Changes to an antibody Fv against the SurA PpiC domain

The target is the PpiC domain of the chaperone SurA from Pseudoalteromonas translucida.

Target sequence: TTETRSRHILIKPSIILSEEKARSMLAGFVKDLRADKADFAKLAKEYSEDPGSALKGGEYDWADPTSYVPAFRDTLLSLKQNEISEPFRSQFGWHIVQLLD

Starting Fv, with heavy and light chains each numbered sequentially: VH: QITLKESGPTLVKPTQTLTLTCTFSGFSASTSLVGVSWIRQPPGKALEWLASINSKDEKYNNPSLKSRLTVTKDTSKNQVVLTMTNMDPVDTATYYCARSNQQILDTRAFDVWGQGTLVTVSS VL: DIQMTQSPSSLSTSVGDRVTITCRASQGIKSGLAWYQQKPGKAPKLLIYAANFLESGVASRFSGSGSGTDFTFTISSLQPEDVATYFCQQDLSDALTFGQGTKLEIK

Here is the predicted structure of the unmutated complex.
């Protein structure tokens, strides 16, 4: 079974943060990251609402991607190495993910 | 259906070594992002995490008990074993094994628990 | 270790009332907090993880909020079956720690 290494940023919509705003924030991060004007690990530490990975720069170490929730798994498996996804939605909120290996 | 069950002695004497076995079904201990942990609860008191072992055989022990605890895994038998040395009456508690599943939120919350086994330490 | 302090230690209220329990961490844990329900003689049951996500199969009257050090667990309308002890747990640090619990009773 092939394992992947990845990192992601999660923004959770709430009463005070709309779905559109959450998606828009992540779209802005993607633009800055692709232009080399931002640091993924710093953005994850500052903004990600995934508590277990945020302090690790958003990283998920080597893992079987079939163990992830469907939206995350499918997005991750569609990426080339080092590619950063467009924002996508899961049951937890809005994400961007980067395939590292 | 995911289940976990604790087994082992219910009475031990002070200074003896306790060995508890967690037998589980409905998942594999080698499944990525899955961990099995031991947690205890003295009667009427708070839960205390003891030790964890993950799918890659990485082991984590409660630092306050670190030298007393050994956790091992036998994936072919769907078992995780806790060994705790030098038992004392203050270690009397219900001992639970529990599963964590770190899907996308890298969380160590315990989504499935065994029923627990009371271990009494007395002379 | 990160100490978790719950309040109140016990609470007695009426069916239909809104119940609020708080949990305070001794240092910041972002959203790395879970809430459990435990009935006498039973293992804990996970209700809320990552501060505010409801575990599958858990009634929508349960909710969680907060980040950093101050967290709140809420039952919007207390039901008879909600009589139990409730615990918070932080899972940010390697050494997992639990709150002392809040015993919930019906008047």
């Amino acid at each position: 079974t092939t394992e992947t290494r990845s990192r992601h940023i999660l923004i959770k919509p709430s009463i005070i943060l709309s779905e559109e705003k959450a998606r828009s924030m992540l779209a802005g991060f993607v633009k800055d990251l692709r232009a080399d004007k931002a640091d993924f690990a710093k953005l994850a530490k500052e903004y990600s609402e995934d508590p277990g990975s945020a302090l690790k720069g958003g990283e998920y170490d080597w893992a079987d991607p079939t163990s992830y929730v469907p939206a995350f798994r499918d997005t991750l498996l569609s990426l080339k190495q080092n590619e950063i996804s467009e924002p996508f939605r899961s049951q937890f909120g809005w994400h961007i993910v980067q395939l590292l290996d | 259906q995911i289940t976990l069950k604790e087994s082992g002695p219910t009475l031990v004497k002070p200074t003896q070594t306790l060995t508890l076995t967690c037998t589980f079904s409905g998942f594999s201990a080698s499944t990525s992002l899955v961990g099995v942990s031991w947690i205890r609860q003295p009667p009427g008191k708070a839960l205390e995490w003891l030790a964890s072992i993950n799918s890659k055989d990485e082991k984590y022990n409660n630092p306050s008990l670190k030298s007393r605890l050994t956790v091992t895994k036998d994936t072919s038998k769907n078992q995780v074993v806790l060994t705790m040395t030098n038992m004392d009456p203050v270690d009397t508690a219900t001992y639970y094994c529990a599963r964590s599943n770190q899907q996308i939120l890298d969380t160590r919350a315990f989504d499935v628990w065994g029923q627990g086994t009371l271990v009494t330490v007395s002379s | 270790d990160i100490q978790m302090t719950q309040s109140p230690s016990s609470l007695s209220t009426s069916v239909g009332d809104r119940v609020t329990i708080t949990c305070r961490a001794s240092q910041g844990i972002k959203s790395g907090l879970a809430w459990y329900q435990q009935k006498p003689g039973k293992a804990p049951k996970l209700l809320i993880y990552a501060a505010n996500f409801l575990e599958s199969g858990v009634a929508s009257r349960f909710s969680g909020s907060g980040s950093g050090t101050d967290f709140t667990f809420t039952i919007s309308s207390l039901q008879p079956e909600d009589v139990a002890t409730y615990f918070c747990q932080q899972d940010l640090s390697d050494a997992l720690t639990f709150g002392q619990g809040t015993k919930l009773e019906i008047k």

All structures and outcomes here are a model's predictions, unverified by measurement.

Round 1. The starting Fv, as template, takes heavy p.Leu33Gly and p.Asn101Lys with light p.Asn52Asp and p.Phe53Ile. Heavy Leu33 rests against target Ala63, Ser67 and Tyr68, while heavy Asn101 has no stable partner. Light Asn52 hydrogen-bonds to target Lys12, and light Phe53 lies against that lysine and target Phe92. Together, the changes weaken predicted binding. No reliable binding geometry emerges; lost hydrophobic surface may contribute, but no change is isolated.

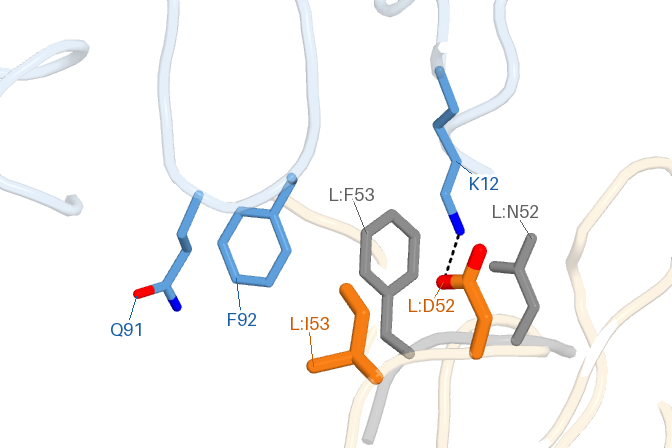
Light p.Phe53Ile and p.Asn52Asp, with old side chains gray, new ones orange, and target Lys12, Gln91 and Phe92 blue. Dashes in these pictures mark polar contacts in a single prediction; the description keeps to bonds found in a majority of the models.

Round 2. Light p.Phe53Val alone replaces the ring lying against target Lys12 and Phe92. For this change, the model expects binding to fall. The new contacts are uncertain, but valine is probably too short to cover both side chains.

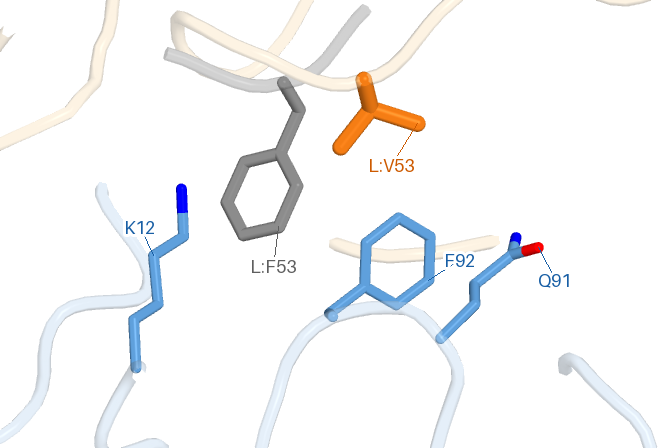
Light p.Phe53Val with target Lys12, Gln91 and Phe92.

Round 3. Heavy p.Leu105Tyr accompanies light p.Phe53Leu. Both old residues touch target Phe92, the leucine also meeting target Asp50 and the phenylalanine target Lys12. Should the binder carry both changes, its affinity is predicted to drop. The model cannot place this variant convincingly, and the tyrosine's own effect is unknown.

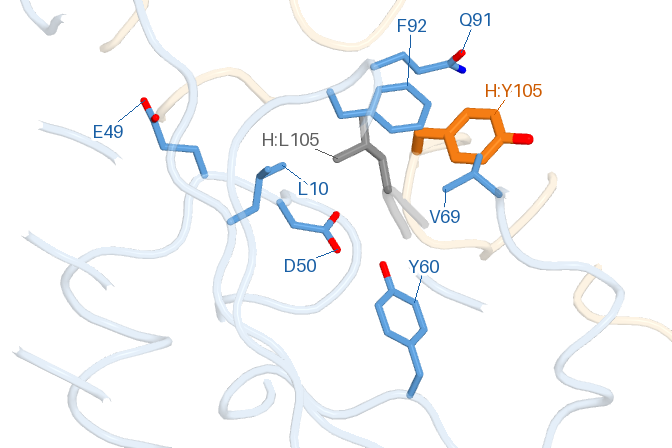
Heavy p.Leu105Tyr with target Leu10, Asp50, Tyr60 and Phe92.

Round 4. Heavy p.Gln103Trp enlarges a CDR-H3 residue that only brushes target Tyr60, Ser67, Val69 and Phe92. Were the binder to take it on, the expected result would be a loss of binding. No dependable arrangement is found; the rigid indole may not fit where flexible glutamine does.

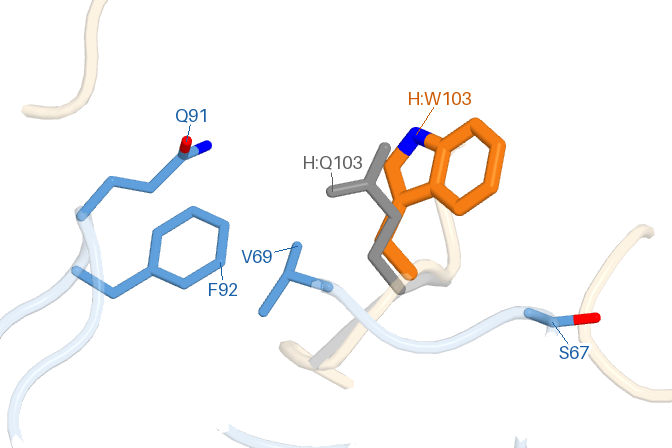
Heavy p.Gln103Trp with target Ser67, Val69, Gln91 and Phe92.

Round 5. Light p.Phe53Leu, now alone, alters the contact with target Lys12 and Phe92. The variant is predicted to be affinity-lowering. Its contacts are unresolved, but since leucine and valine both fall short, the site probably prefers a broad aromatic face to hydrophobicity alone.

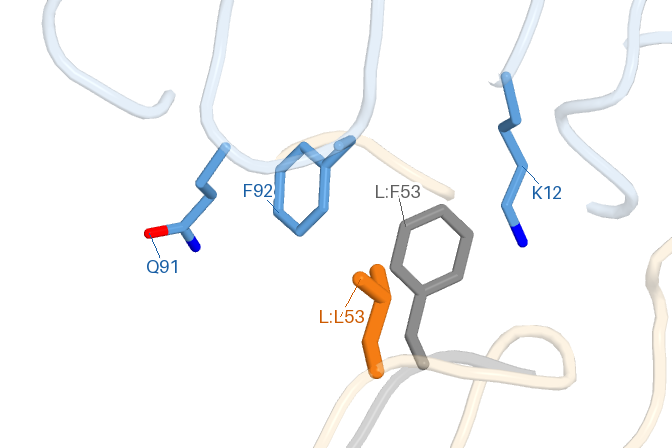
Light p.Phe53Leu with target Lys12, Gln91 and Phe92.

Round 6. Heavy p.Ile104Val trims a residue that sits against target His8, Phe72 and Phe92 and hydrogen-bonds through its backbone to target Tyr60. As modelled, this variant binds about as tightly as the template, which stays unchanged. Valine keeps the bond and both phenylalanines and trades target His8 for Val69, suggesting some tolerance in this hydrophobic pocket.

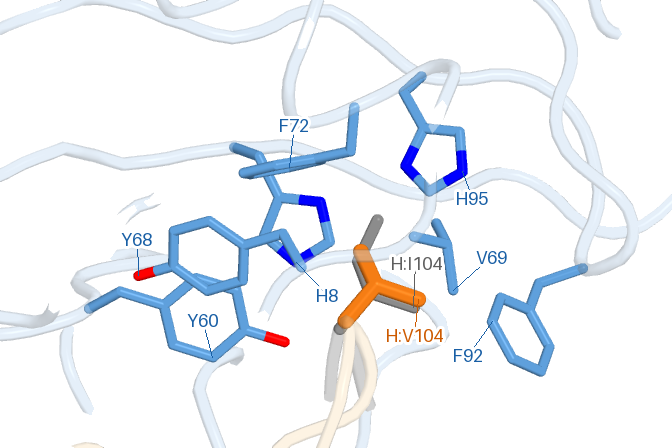
Heavy p.Ile104Val with target His8, Tyr60, Val69, Phe72 and Phe92.

Round 7. Heavy p.Gln102Tyr, p.Leu105Asn and p.Asp106Asn come with light p.Lys30Arg. Heavy Gln102 has no stable partner, heavy Leu105 touches target Asp50 and Phe92, and heavy Asp106 touches target Gly52 and Tyr60. Light Lys30 hydrogen-bonds to the target's Lys45 backbone and leans on its Leu55. The set greatly strengthens predicted binding and becomes the template. Heavy Asn105 meets target Leu10 and Phe92 and hydrogen-bonds to target Lys12 and, through its own backbone, Asp50. Light Arg30 keeps the bond and shifts onto target Ala54. Heavy Tyr102 grazes target Tyr60, and heavy Asn106 grazes target Asp50 and Gly52. Elsewhere, heavy Lys56 reaches target Trp62, heavy Gln103 reaches target Tyr68, and heavy Glu58 nears the like-charged target Asp61. Better polar pairing and less negative charge near target Asp50 may both help, though no single change can be credited.

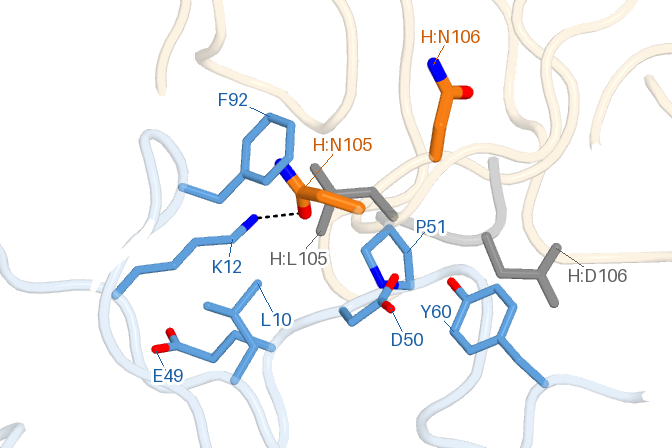
Heavy p.Leu105Asn and p.Asp106Asn with target Leu10, Lys12, Asp50 and Phe92.

Round 8. Heavy p.Ser32Asn changes a CDR-H1 serine that touches target Asp64 and hydrogen-bonds to its backbone. Here the model expects binding to fall sharply. Asparagine keeps those interactions, touches target Ala63 and hydrogen-bonds to target Ser67, so the contacts do not explain the loss.

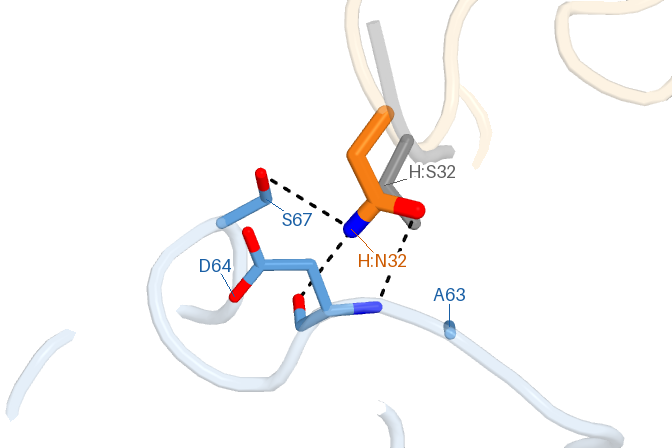
Heavy p.Ser32Asn with target Ala63, Asp64 and Ser67.

Round 9. Heavy p.Ser32His and p.Ile104Asp join light p.Tyr49Thr and p.Leu92Ile. Heavy Ser32 meets target Asp64, and heavy Ile104 sits among target Tyr60, Tyr68, Phe72 and Phe92. Light Tyr49, a framework residue, touches target Phe92, and light Leu92 touches target Pro51 and Leu55. Should the binder carry this set, its predicted affinity falls steeply. No trustworthy complex results. Burying aspartate among aromatic rings is a plausible cause, though not an isolated one.

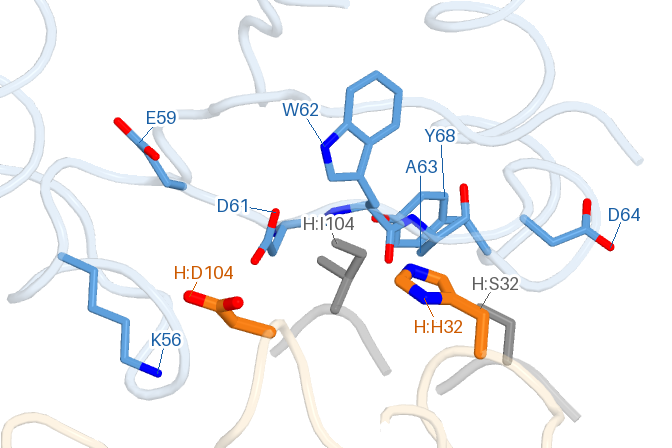
Heavy p.Ile104Asp and p.Ser32His, laid onto the earlier design's pose, with target Trp62, Ala63, Asp64 and Tyr68.

Round 10. Heavy p.Tyr102Pro and p.Asn105Leu accompany light p.Arg30Lys and p.Ser93Gly. Heavy Tyr102 grazes target Tyr60, heavy Asn105 bonds to target Lys12 and Asp50, light Arg30 bonds to target Lys45, and light Ser93 has no lasting contact. Were the binder to adopt these, the computed result would be a large loss of binding. Its placement is uncertain. Leucine cannot supply asparagine's side-chain hydrogen bond, and proline may distort CDR-H3.

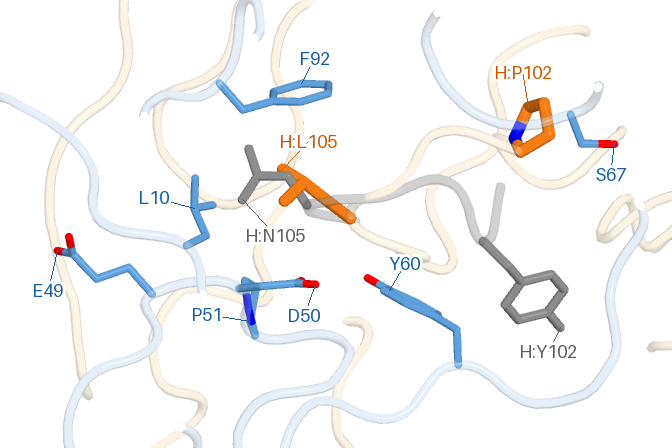
Heavy p.Asn105Leu and p.Tyr102Pro with target Leu10, Asp50, Tyr60 and Phe92.

Round 11. Heavy p.Thr107Asn replaces a CDR-H3 threonine that skims target Pro51 and Gly52. The variant is modelled as affinity-enhancing and becomes the template. Asparagine settles against target Gly52, perhaps because its flat amide suits the exposed backbone better than beta-branched threonine.

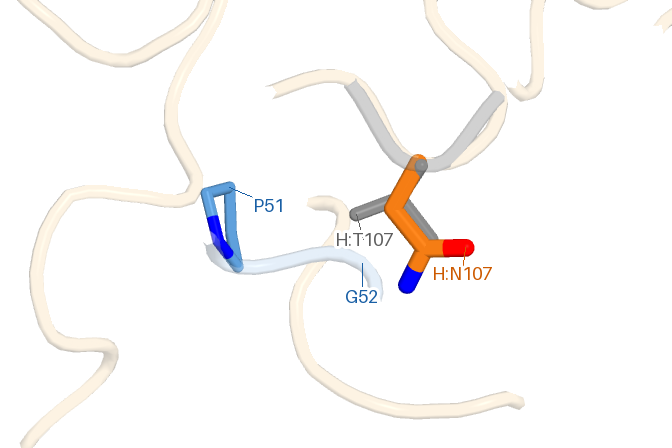
Heavy p.Thr107Asn with target Pro51 and Gly52.

Round 12. Heavy p.Asn101His, at a position without stable contact, pairs with light p.Phe53Met, at the ring against target Lys12 and Phe92. This variant is expected to bind more loosely. Histidine finds no partner, and methionine keeps only target Phe92. Heavy Leu33 gains target Ala63, while heavy Lys56 loses target Trp62. Loss of the ring is the likelier cause, given rounds 2 and 5.

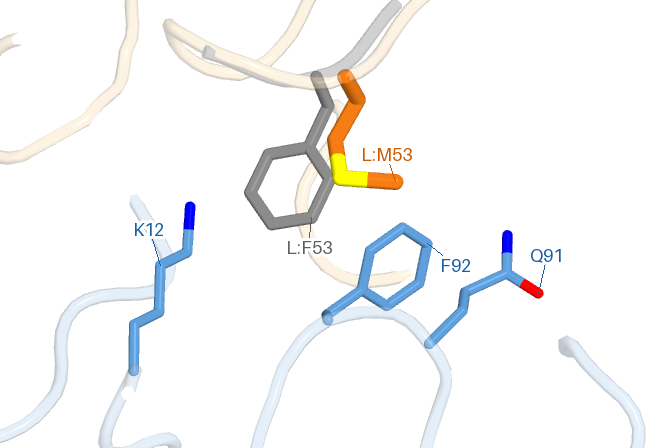
Light p.Phe53Met with target Lys12, Gln91 and Phe92.

Round 13. Heavy p.Ser32Met replaces the serine bonded to the backbone of target Asp64. The change weakens predicted binding. Methionine touches only target Ala63, and heavy Lys56 leaves target Trp62. The missing hydrogen bond may contribute, but cannot be the whole story, since asparagine retains it in round 8.

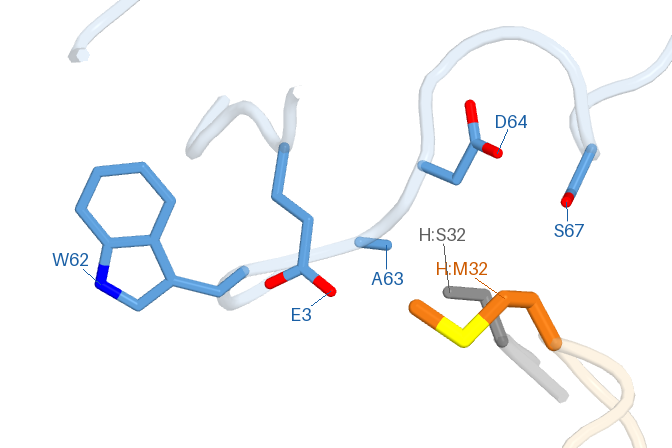
Heavy p.Ser32Met with target Trp62, Ala63, Asp64 and Ser67.

Round 14. Heavy p.Ser32Leu alters the same contact with target Asp64. For leucine, the model expects binding to fall steeply. It touches target Ala63 and Asp64 without the hydrogen bond, while heavy Lys56 gains one to the backbone of target Trp62. Every replacement tried here is larger than serine, so space may be limiting.

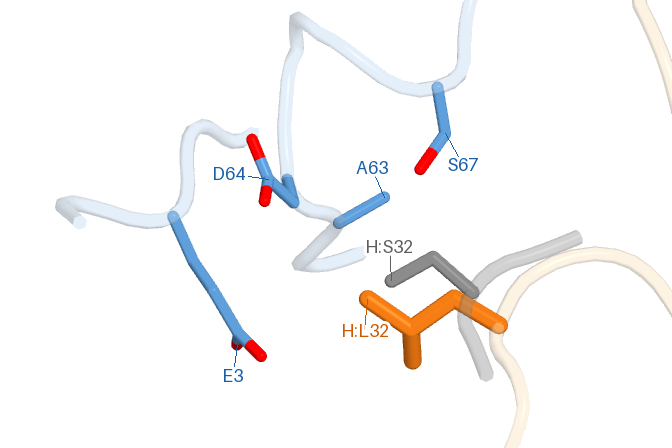
Heavy p.Ser32Leu with target Glu3, Ala63, Asp64 and Ser67.

Round 15. Heavy p.Asn107Leu joins light p.Arg30Tyr, p.Phe53Ile and p.Leu92Arg. On the target, the asparagine touches Gly52, the arginine touches Ala54 and bonds to the Lys45 and Ser48 backbones, the phenylalanine covers Lys12 and Phe92, and the leucine covers Pro51 and Leu55. Should the binder carry these changes, its computed affinity drops greatly. The geometry is unresolved, and several disrupted contacts probably share the blame.

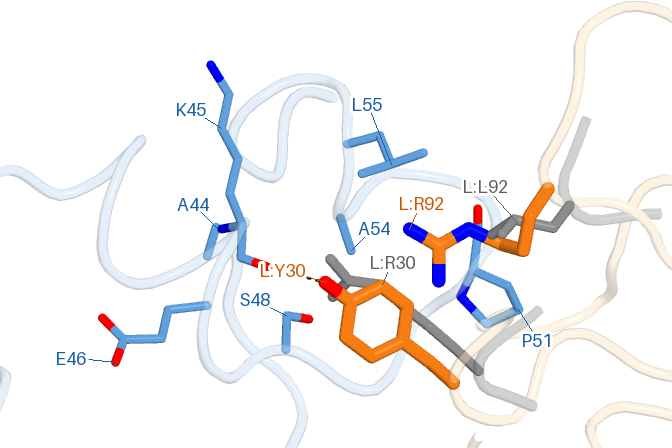
Light p.Arg30Tyr and p.Leu92Arg with target Lys45, Ser48, Pro51, Ala54 and Leu55.

Round 16. Heavy p.Glu58Lys accompanies light p.Ala95Ser. The glutamate, in CDR-H2, lies near target Asp61; the alanine, in CDR-L3, has no stable partner. With both on the binder, the predicted result is improved binding, and the variant becomes the template. Neither new residue steadily touches the target. Relief of charge repulsion is a plausible reason, although the changes are not tested apart.

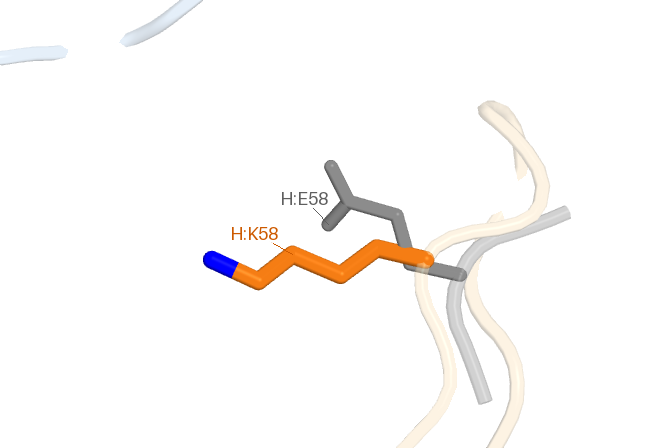
Heavy p.Glu58Lys, with no target residue near enough to draw.

Round 17. Heavy p.Asn105Val comes with heavy p.Asn107Thr. Heavy Asn105 touches target Leu10 and Phe92 and bonds to target Lys12 and Asp50; heavy Asn107 touches target Gly52. The variant is modelled as strongly affinity-lowering. Valine touches target Asp50 and Phe92 without either bond, and threonine still meets target Gly52. Heavy Lys56 and Gln103 lose contacts, while heavy Leu33 gains target Ala63 and light Ala50 and Asn52 bond to target Lys12. The lost bonds at heavy 105 probably matter, and round 11 suggests the threonine costs something too.

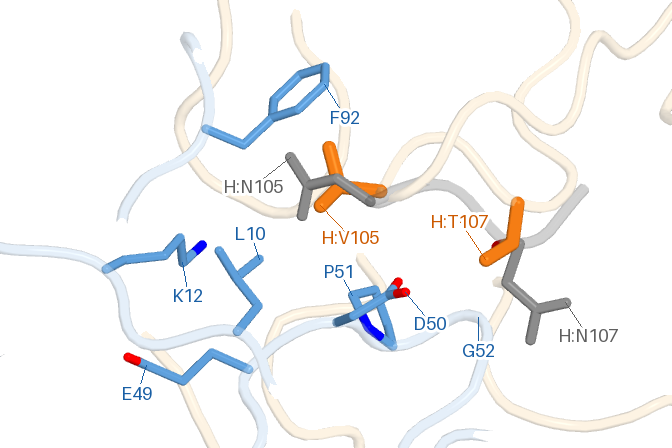
Heavy p.Asn105Val and p.Asn107Thr with target Leu10, Lys12, Asp50, Gly52 and Phe92.

The best design is the round 16 template, carrying heavy p.Glu58Lys, p.Gln102Tyr, p.Leu105Asn, p.Asp106Asn and p.Thr107Asn with light p.Lys30Arg and p.Ala95Ser. It is predicted to bind far better than the starting Fv, with moderate confidence in its interface.

Final sequence: VH: QITLKESGPTLVKPTQTLTLTCTFSGFSASTSLVGVSWIRQPPGKALEWLASINSKDKKYNNPSLKSRLTVTKDTSKNQVVLTMTNMDPVDTATYYCARSNYQINNNRAFDVWGQGTLVTVSS VL: DIQMTQSPSSLSTSVGDRVTITCRASQGIRSGLAWYQQKPGKAPKLLIYAANFLESGVASRFSGSGSGTDFTFTISSLQPEDVATYFCQQDLSDSLTFGQGTKLEIK

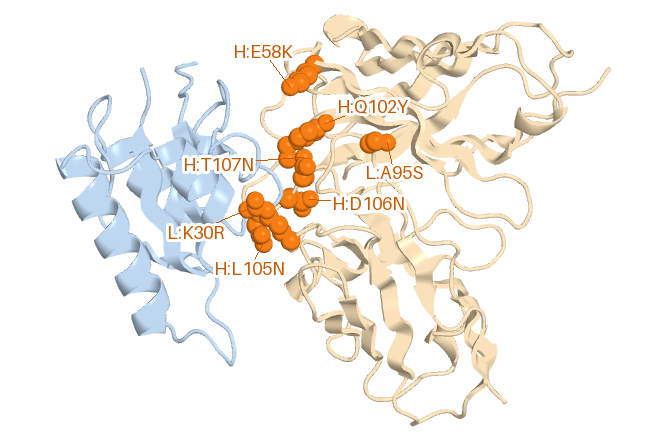
The final complex, with the target pale blue, the binder pale orange and side chains differing from the start as orange spheres.

The predictions favor a CDR-H3 that is hydrophobic within the target's aromatic pocket and polar at its rim. Heavy 104 suits isoleucine or valine against target Phe72 and Phe92. Asparagine is favored at heavy 107, against target Gly52, and, on evidence from combined changes, at heavy 105, bonding to target Lys12 and Asp50. Heavy 103 prefers glutamine to tryptophan.

Around that loop, the model favors an aromatic ring at light 53 and a small serine at heavy 32. With less direct support, it favors arginine at light 30 for backbone hydrogen bonds and leucine at light 92 against target Pro51 and Leu55. It disfavors nonaromatic replacements at light 53, larger residues at heavy 32 and, more tentatively, acidic side chains in the pocket or near target Asp50 and Asp61.